The starting design is an antibody Fv that sits against a largely helical face of the GGDEF domain of CC_0091, an uncharacterized signaling protein from Caulobacter vibrioides. Its VH loops make nearly all the contacts. All structures and binding effects here are computed predictions, with nothing measured at the bench.

The target: ESLAVICIDLDHFKEANDQHGHLAGDALLVETARRLQSAVQAPSFAARLGGDEFIVVQIAGGDQPAVAAELAGRLIEMLAAPVPFDGQELAMGSSLGVSLYPDDGRTAEALMANADMALYRAKESGRGVYRFFKR

The starting design: VH: QVQLVQSGAEVKKPGASVKVSCKASGYSFLRYYTHWVRQAPGQGLEWMGRIAPVDGTTKYAPRLQDRVTMTRDTSTSTVYMELSSLRSEDTAVYYCARQKIRDPRDINVWGQGTTVTVSS VL: DVVMTQSPLSLPVTLGQPASISCKSSQSLLDKDGNTYLNWFQQRPGQSPRRLIYKASYRQSGVPDRFSGSGSGTDFTLKISRVEAEDVGVYYCMQTLEYPFTFGQGTRLEIK

In silico complex, binder last:
């Protein structure tokens, strides 16, 4: 019925790699995947597309955009918690871009491209927030 | 592998138009802007504009906006740059390059270049 | 338009010695997101440009660590700690803060 694509960018991923090495970056990626999987249930799912790119596909039984906004808010809060690594806690946080089927695209690639545009606006706004795509 | 493969060299007369293609492979075509940059013989680089393949929207350099048109064909993952009313100073190598939409600073993969020669 | 001015335009260097290239912008390249949108490109003879540095100081993956970028606001520097033969070519700074994106004039690095 309604479907949302949420593209996710980890706000401090490059800094973690630069300051603490690639194993720290890997720890952030593993924990991100774990948290995203815990936040969604079938038929909705989370996926890693490679590197530090993550998506959530929300298959909602309710009215958009409200259902996607509620999930996006929960993801922001959940991904804000630090990640334990080697006896210390690594800073994390996320910025999210949201696109809605079918208004924001009718193919997976188009929805992801438009969510990427919204994600850029979230990062431009100071990070740690979500944005919906708008024309 | 990530590639941008451009069409071959062109020789044109003043007043004609040229249309250069840039075929993308090895990456998600709709998730990247495609930019065009040209370089006249012995000269520096000049940004011409960019297109968003997902919706076809463009931004052009003001110097060229009256003569340049960028289009794309999403079914072939190809971007086109057309420059009209050609002049001898349009003689240049024309490059396409990609930029990730979510990261506006990531212009890092370039096509091989297309030489366009404008002569009478 | 943001004007980008490089110096020197020609830079003969002895192999193994350091090289330094200056780039100045006509306005600050610092964005409200805290990043500075200044890039450095290398163009070897007969080749397409290749990015070396982004956000003023971040080295592109695969670029040797002898290349470093620094600077803020309007003044930027690309340094090569020890010039090697494959470093011959033209170096361009480029701003990507606002359209139209603009390049410096280029600095031709040559081995003397």
């Amino acid at each position: 019925e309604s479907l949302a694509v949420i593209c996710i960018d980890l706000d401090h991923f490059k800094e973690a790699n630069d300051q603490h090495g690639h194993l720290a970056g890997d720890a952030l990626l593993v924990e991100t995947a774990r948290r995203l999987q815990s936040a969604v249930q079938a038929p909705s799912f989370a996926a890693r597309l490679g590197g530090d790119e993550f998506i959530v596909v929300q298959i909602a039984g309710g009215d958009q955009p409200a259902v996607a906004a509620e999930l996006a808010g929960r993801l922001i809060e959940m991904l804000a918690a630090p990640v334990p690594f080697d006896g210390q806690e690594l800073a994390m946080g996320s910025s999210l871009g949201v696109s809605l089927y079918p208004d924001d695209g009718r193919t997976a690639e188009a929805l992801m491209a438009n969510a990427d545009m919204a994600l850029y606006r979230a990062k431009e706004s100071g990070r740690g927030v979500y944005r919906f795509f708008k024309r | 592998q990530v590639q941008l493969v451009q069409s071959g060299a062109e020789v044109k007369k003043p007043g004609a138009s040229v249309k250069v293609s840039c075929k993308a492979s090895g990456y998600s075509f709709l998730r990247y802007y495609t930019h065009w940059v040209r370089q006249a013989p012995g000269q520096g680089l000049e940004w011409m504009g960019r297109i968003a393949p997902v919706d076809g929207t463009t931004k052009y350099a003001p110097r060229l906006q009256d003569r340049v048109t960028m289009t794309r064909d999403t079914s072939t993952s190809t971007v086109y740059m057309e420059l009209s009313s050609l002049r001898s100073e349009d003689t240049a190598v024309y490059y396409c390059a990609r930029q990730k939409i979510r990261d506006p600073r990531d212009i890092n993969v370039w096509g091989q270049g297309t030489t366009v020669t404008v002569s009478s | 338009d943001v004007v980008m001015t490089q110096s020197p335009l020609s830079l003969p260097v002895t192999l193994g010695q350091p090289a330094s290239i200056s780039c100045k912008s006509s306005q600050s390249l610092l964005d409200k997101d805290g990043n500075t949108y200044l890039n450095w490109f290398q163009q070897r003879p007969g080749q397409s440009p290749r990015r070396l540095i982004y956000k003023a100081s971040y080295r592109q993956s695969g670029v040797p660590d002898r290349f470093s970028g620094s600077g803020s606001g309007t003044d930027f520097t690309l340094k090569i700690s020890r010039v090697e033969a494959e470093d011959v070519g033209v170096y361009y700074c480029m701003q990507t803060l606002e359209y139209p994106f603009t390049f410096g004039q280029g600095t031709r690095l040559e081995i003397k």

Numbering is sequential along each chain, and residues without a VH or VL label belong to the target. VH Arg31, VH Lys100 and VH Arg102 meet an acidic patch formed by Glu53 and Asp116. VH residues 28 to 30 hydrogen-bond to Glu109, while VH Ile101 lies against Asp116 and Met117.

What does VH Y33W do, where the tyrosine only grazes Met117? The variant is probably less likely to bind than the start, by the model. Tryptophan does pack against Met117, but VH Val54 leaves Ala110 and other contacts shift, so the larger ring may disturb the fit.

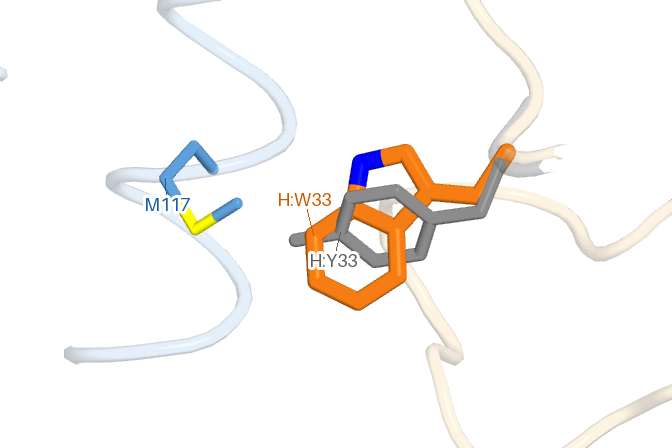
VH Y33W beside Met117, with the old side chain gray, the new one orange and target residues blue. Only one of the repeated predictions is pictured each time, with dashes for its possible hydrogen bonds; a bond that most other predictions lack is treated as absent in the text.

How about VL D33N, at an aspartate that brushes Arg127? This is computed to be favorable and becomes the running best. Asparagine hydrogen-bonds to the backbone of Lys123 and Glu124, and VL Tyr54 settles against Lys14. The amide can donate hydrogen bonds to backbone carbonyls, which aspartate cannot, and that likely explains the gain.

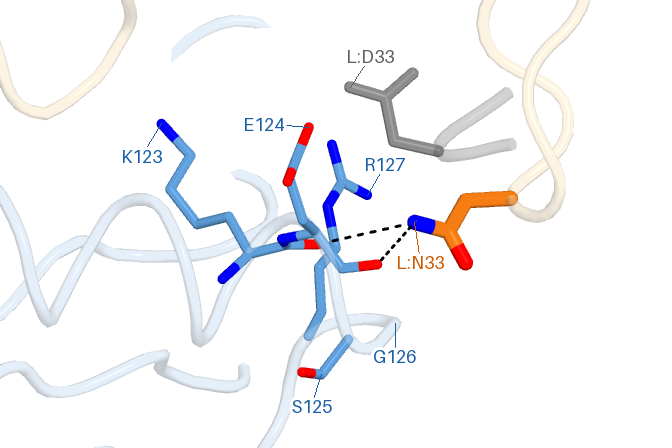
VL D33N beside the stretch from Lys123 to Arg127.

What follows from VH R102S, when the arginine pairs with Asp116, lies against Glu53 and Leu119 and reaches the Ile8 backbone? By the model, the variant is less likely to bind than the running best. Serine keeps the packing against Asp116 and Leu119 and a backbone bond to Lys123. The lost salt bridge and reach may be the cost, along with VL contacts lost at Lys123 and Lys14.

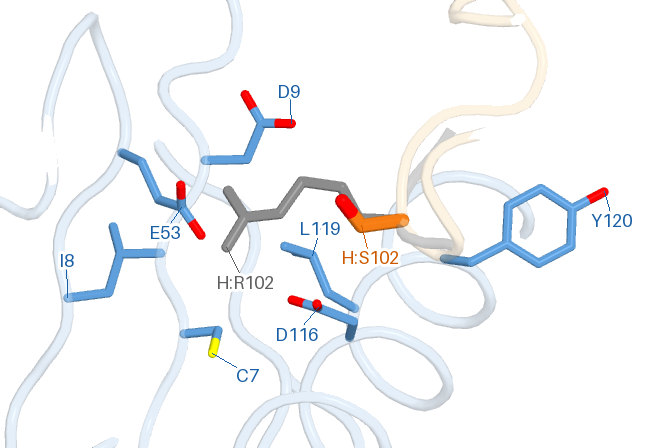
VH R102S with Ile8, Glu53, Asp116 and Leu119.

And if VH R102S comes with VH A52L, VH R105H and VL N35D? VH Ala52 skims Met117, VH Arg105 sits near the similarly charged Lys123, and VL Asn35 has no lasting contact. The combination is computed to be favorable, and all four mutations join the running best. VH Leu52 packs against Met117, VL Asp35 forms a salt bridge with Arg127, and VH His105 stays off the target. Better packing and charge matching plausibly outweigh the loss of VH Arg102, though no single mutation can be credited.

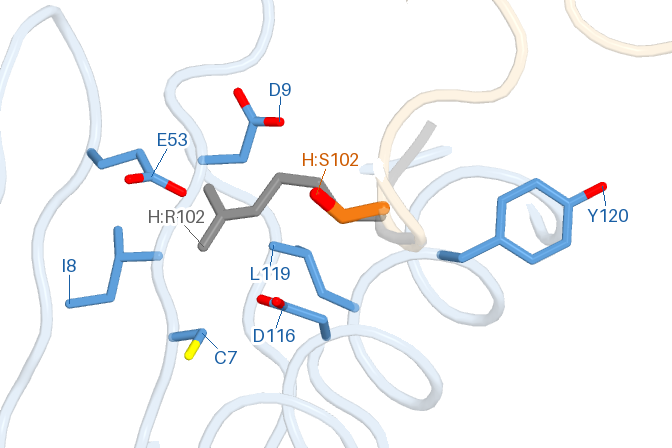
VH R102S in the combined variant, with Ile8, Glu53, Asp116 and Leu119.

Does VH D103S matter, given that the aspartate only brushes Lys14 and Lys123? It is computed to be roughly neutral, and the running best stays. Serine still grazes Lys123, and its neighbors gain contacts with Tyr120 and Lys123 to no evident benefit.

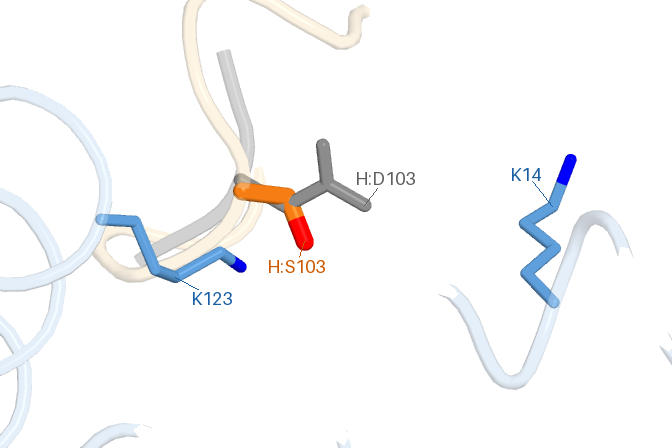
VH D103S near Lys14 and Lys123.

What happens with VH L30K, VH L52V, VH S102W and VL Y54Q? In order, the old residues touch Glu109 and Ala110; Met117; Asp116, Leu119 and Lys123; and Lys14. The variant is far less likely to bind, by the model, and has no reliable placement. Tryptophan may be too bulky here, but four contact positions change at once.

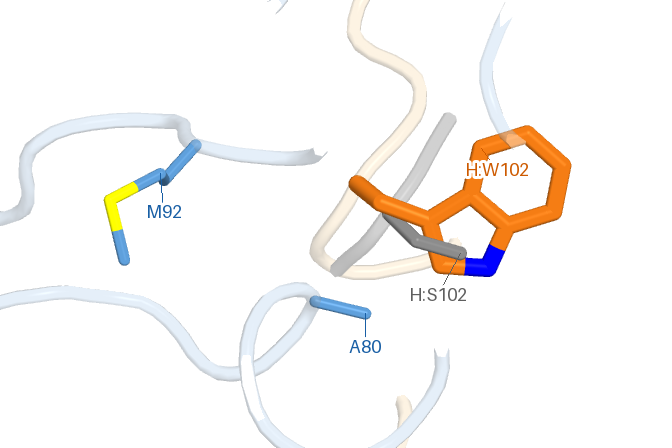
VH S102W near Ala80 and Met92, with the previous binder overlaid.

How do VH S28L, VH V54I, VL K32S and VL F101Y fare? VH Ser28 hydrogen-bonds to Glu109, VH Val54 rests on Ala110 and Ala113, VL Lys32 skims Glu124, and VL Phe101 has no stable contact. The set is computed to be slightly unfavorable. Leucine trades the hydrogen bond for packing against Glu109 and Met112, while VH positions 54 and 101 both lose Ala113, which may explain the small cost.

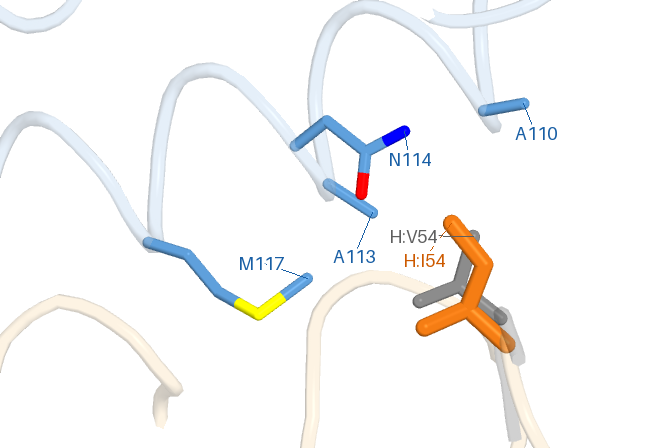
VH V54I with Ala110, Ala113, Asn114 and Met117.

What about VH V54T alone, replacing the valine on those two alanines? Binding becomes less likely, by the model. Threonine merely grazes Ala113 and Asn114, and VH Ile101 slips off Ala113. Its hydroxyl may suit this small nonpolar patch less well than valine's methyl group.

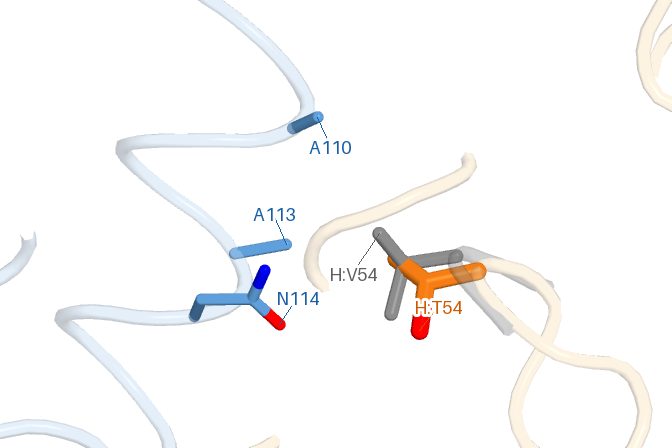
VH V54T with Ala110, Ala113 and Asn114.

Where do VH F29K, VH R31Y, VH V54I and VL Y54T lead? VH Phe29 bonds to Glu109 through its backbone, VH Arg31 bridges Glu53 and Asp116, VH Val54 covers the alanines, and VL Tyr54 meets Lys14. The result is computed to be strongly unfavorable, with no dependable pose. Losing the arginine's salt bridges is one plausible cause, and putting a charge in place of a phenylalanine that typically supports the loop is another.

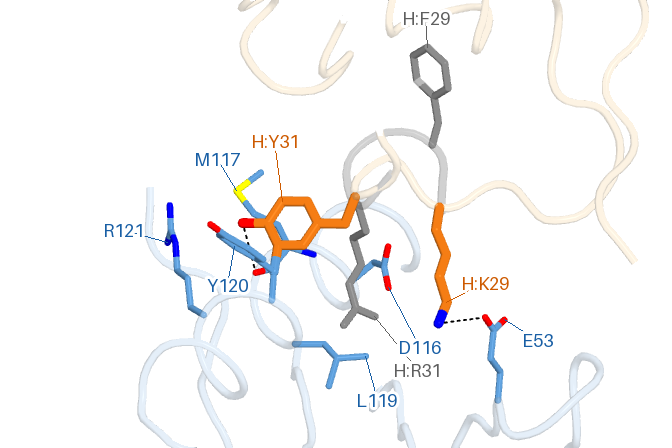
VH R31Y and VH F29K near Glu53, Asp116 and Tyr120, with the previous binder overlaid.

What comes of VH S28E, VH P104M, VL K32G and VL Q60E? The serine bonds to Glu109, the proline rests on Tyr120, the lysine brushes Glu124, and the glutamine has no regular partner. By the model, this variant is much less likely to bind. Methionine spreads over Tyr120, Lys123 and Glu124, but VH Glu28 lands near Glu53, VH Asp103 nears Asp9, and VH Phe29 loses Glu109. Repulsion between acids probably contributes.

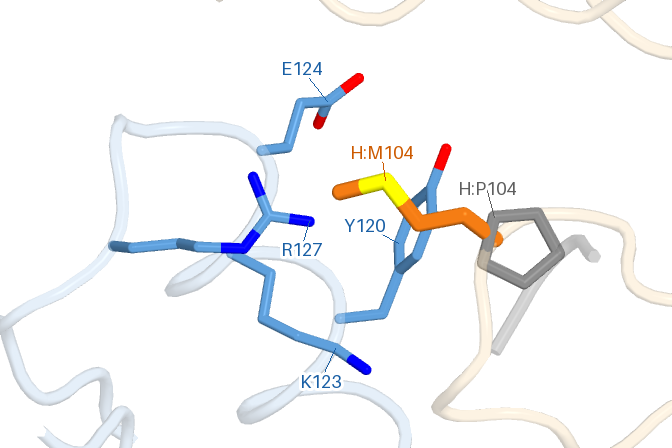
VH P104M with Tyr120, Lys123, Glu124 and Arg127.

How does the interface respond to VH R31T, VH V54W, VH K100Y and VH S102F? The arginine and lysine pair with the acidic patch, the valine covers the alanines, and the serine lies against Asp116 and Leu119. These mutations are computed to be highly unfavorable, leaving the antibody's position uncertain. Removing two positive charges while adding three aromatic rings likely spoils both charge and shape matching.

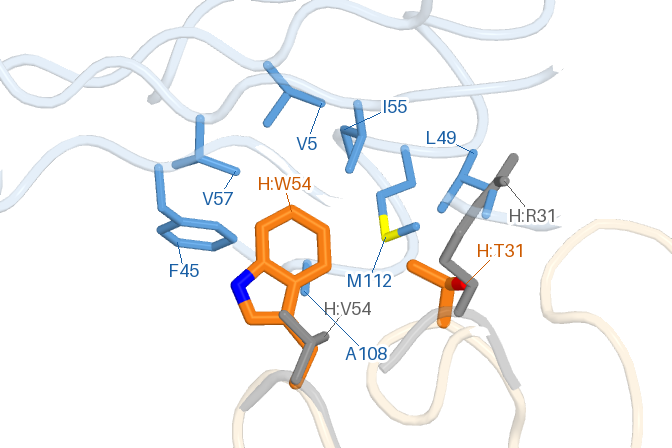
VH V54W and VH R31T near Phe45, Leu49 and Met112, with the previous binder overlaid.

What of VL K32L, at the lysine that skims Glu124? The model makes it less likely to bind. Leucine finds no lasting contact, although other VL residues gain some. The contacts do not clearly explain this, but lysine may offer a loose attraction to Glu124.

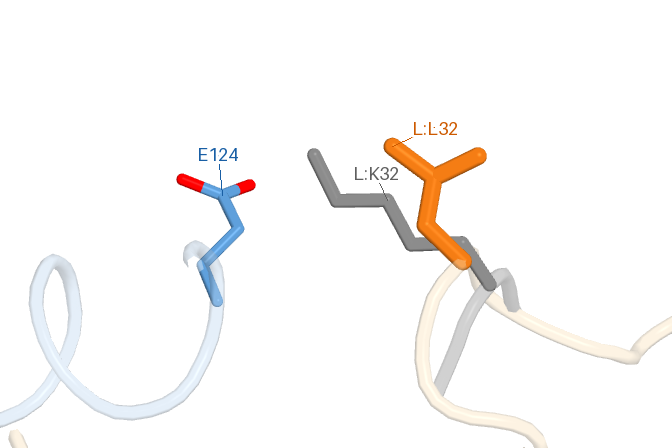
VL K32L beside Glu124.

What is the effect of VH I101A, where isoleucine lies across Ala113, Asp116 and Met117? It is computed to be very unfavorable, and no trustworthy pose remains. Because the mutation comes alone, it points to this isoleucine as a hydrophobic anchor that a methyl group cannot replace.

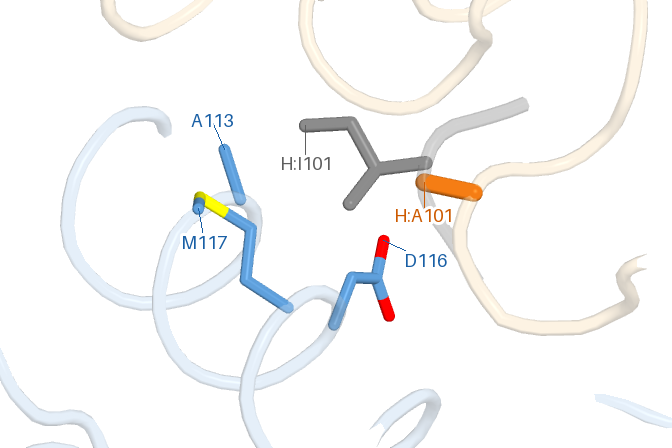
VH I101A with Ala113, Asp116 and Met117.

How do VH S28A, VH Q99E, VH H105R and VH N108D work together? Of the old residues, only the serine holds a steady contact, with Glu109. The variant is less likely to bind, by the model. Arginine gains a hydrogen bond to Tyr120, but VH residues 28 to 30 all lose theirs to Glu109, and VH Ile101 leaves Ala113. That loosened grip is a likely cause.

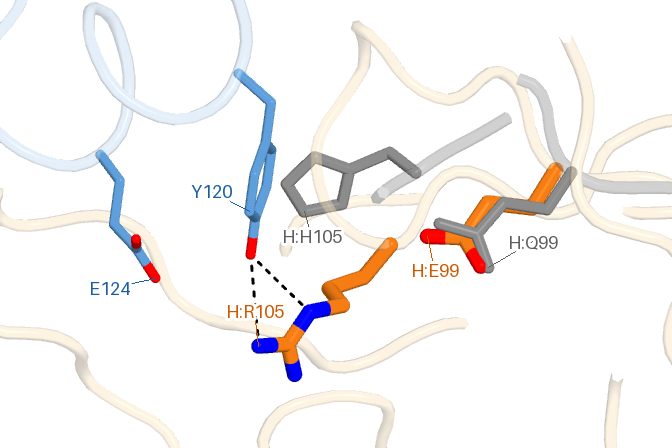
VH H105R and VH Q99E with Tyr120 and Glu124.

What if VH F29K, VH L30H, VH I101T and VL Y54D are combined? The first two positions hold Glu109, the isoleucine spans Ala113, Asp116 and Met117, and the tyrosine meets Lys14. Binding is far less likely, by the model, which cannot place the antibody with confidence. This fits a need for the isoleucine, though the other three mutations could also matter.

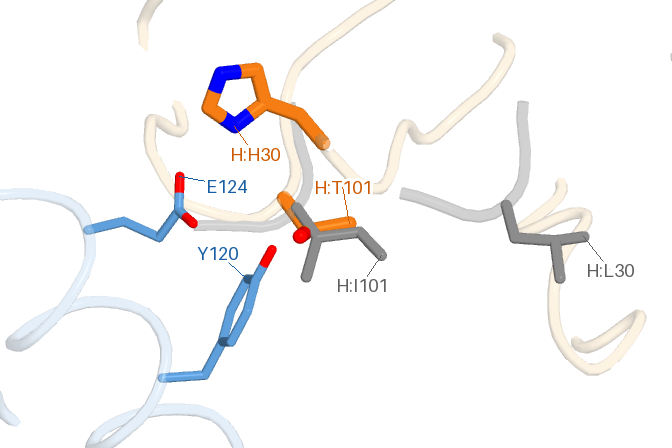
VH I101T and VH L30H near Tyr120 and Glu124, with the previous binder overlaid.

And VH S28A, VH L52A, VH V54I and VH P104G, whose old residues touch Glu109, Met117, the two alanines and Tyr120, respectively? The set is computed to be unfavorable. Isoleucine keeps both alanines, but the three smaller residues hardly reach their partners, suggesting that too much close contact is given up.

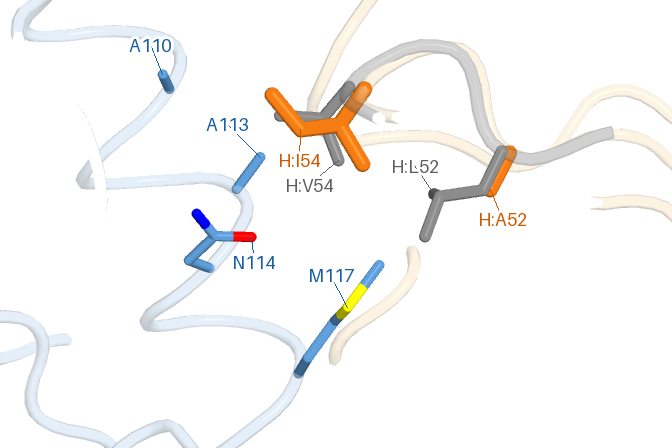
VH V54I and VH L52A with Ala110, Ala113, Asn114 and Met117.

What does VH V54T do alongside VH Q99S, VL Q60A and VL Y99F? Only the valine, on Ala110 and Ala113, touches the target consistently. This variant is more likely to bind, by the model, and becomes the running best. Threonine again just grazes Ala113 and Asn114, and the others form no stable contacts, so the interface does not explain the gain. Since VH V54T alone is computed to be unfavorable, its companions may act indirectly, perhaps through loop shape.

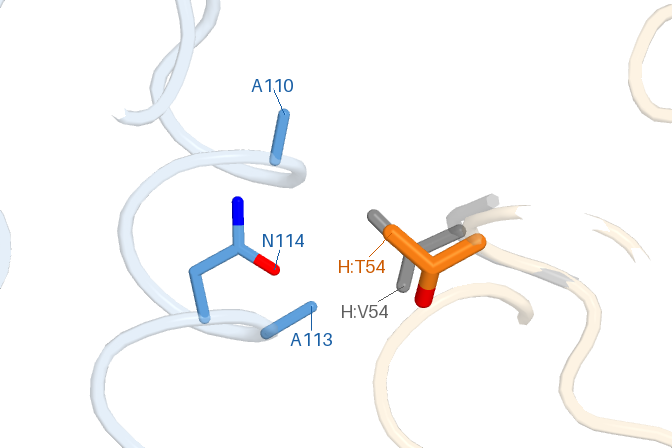
VH V54T in the combined variant, with Ala110, Ala113 and Asn114.

That variant is the best overall, with a confidently modelled interface, and is predicted to be far more likely to bind than the start. It carries A52L, V54T, Q99S, R102S and R105H in VH, and D33N, N35D, Q60A and Y99F in VL.

The final design: VH: QVQLVQSGAEVKKPGASVKVSCKASGYSFLRYYTHWVRQAPGQGLEWMGRILPTDGTTKYAPRLQDRVTMTRDTSTSTVYMELSSLRSEDTAVYYCARSKISDPHDINVWGQGTTVTVSS VL: DVVMTQSPLSLPVTLGQPASISCKSSQSLLDKNGDTYLNWFQQRPGQSPRRLIYKASYRASGVPDRFSGSGSGTDFTLKISRVEAEDVGVYYCMQTLEFPFTFGQGTRLEIK

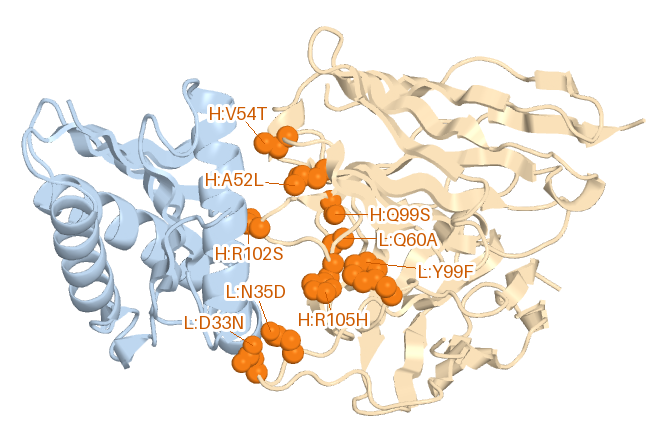
The whole final complex, with the target pale blue, the binder pale orange and side chains that differ from the start as orange spheres.

For this target, the predictions favor a hydrophobic center, with VH Ile101 on Asp116 and Met117, flanked by VH Leu52 on Met117 and VH Pro104 on Tyr120. They favor positive side chains at VH 31 and VH 100 for the acidic patch, and hydrogen bonds to Glu109 from VH Ser28 and the adjoining backbone. In VL, the preferred pattern is a hydrogen-bond donor at 33, an acid at 35 facing Arg127, lysine at 32 and tyrosines against Lys14. Serine at VH 102 and threonine at VH 54 are tolerated in combination, though each is computed to be unfavorable alone. The predictions argue against trimming VH Ile101 and, less directly, against bringing acids near Glu53 or swapping the charged and small contact residues for bulky aromatics.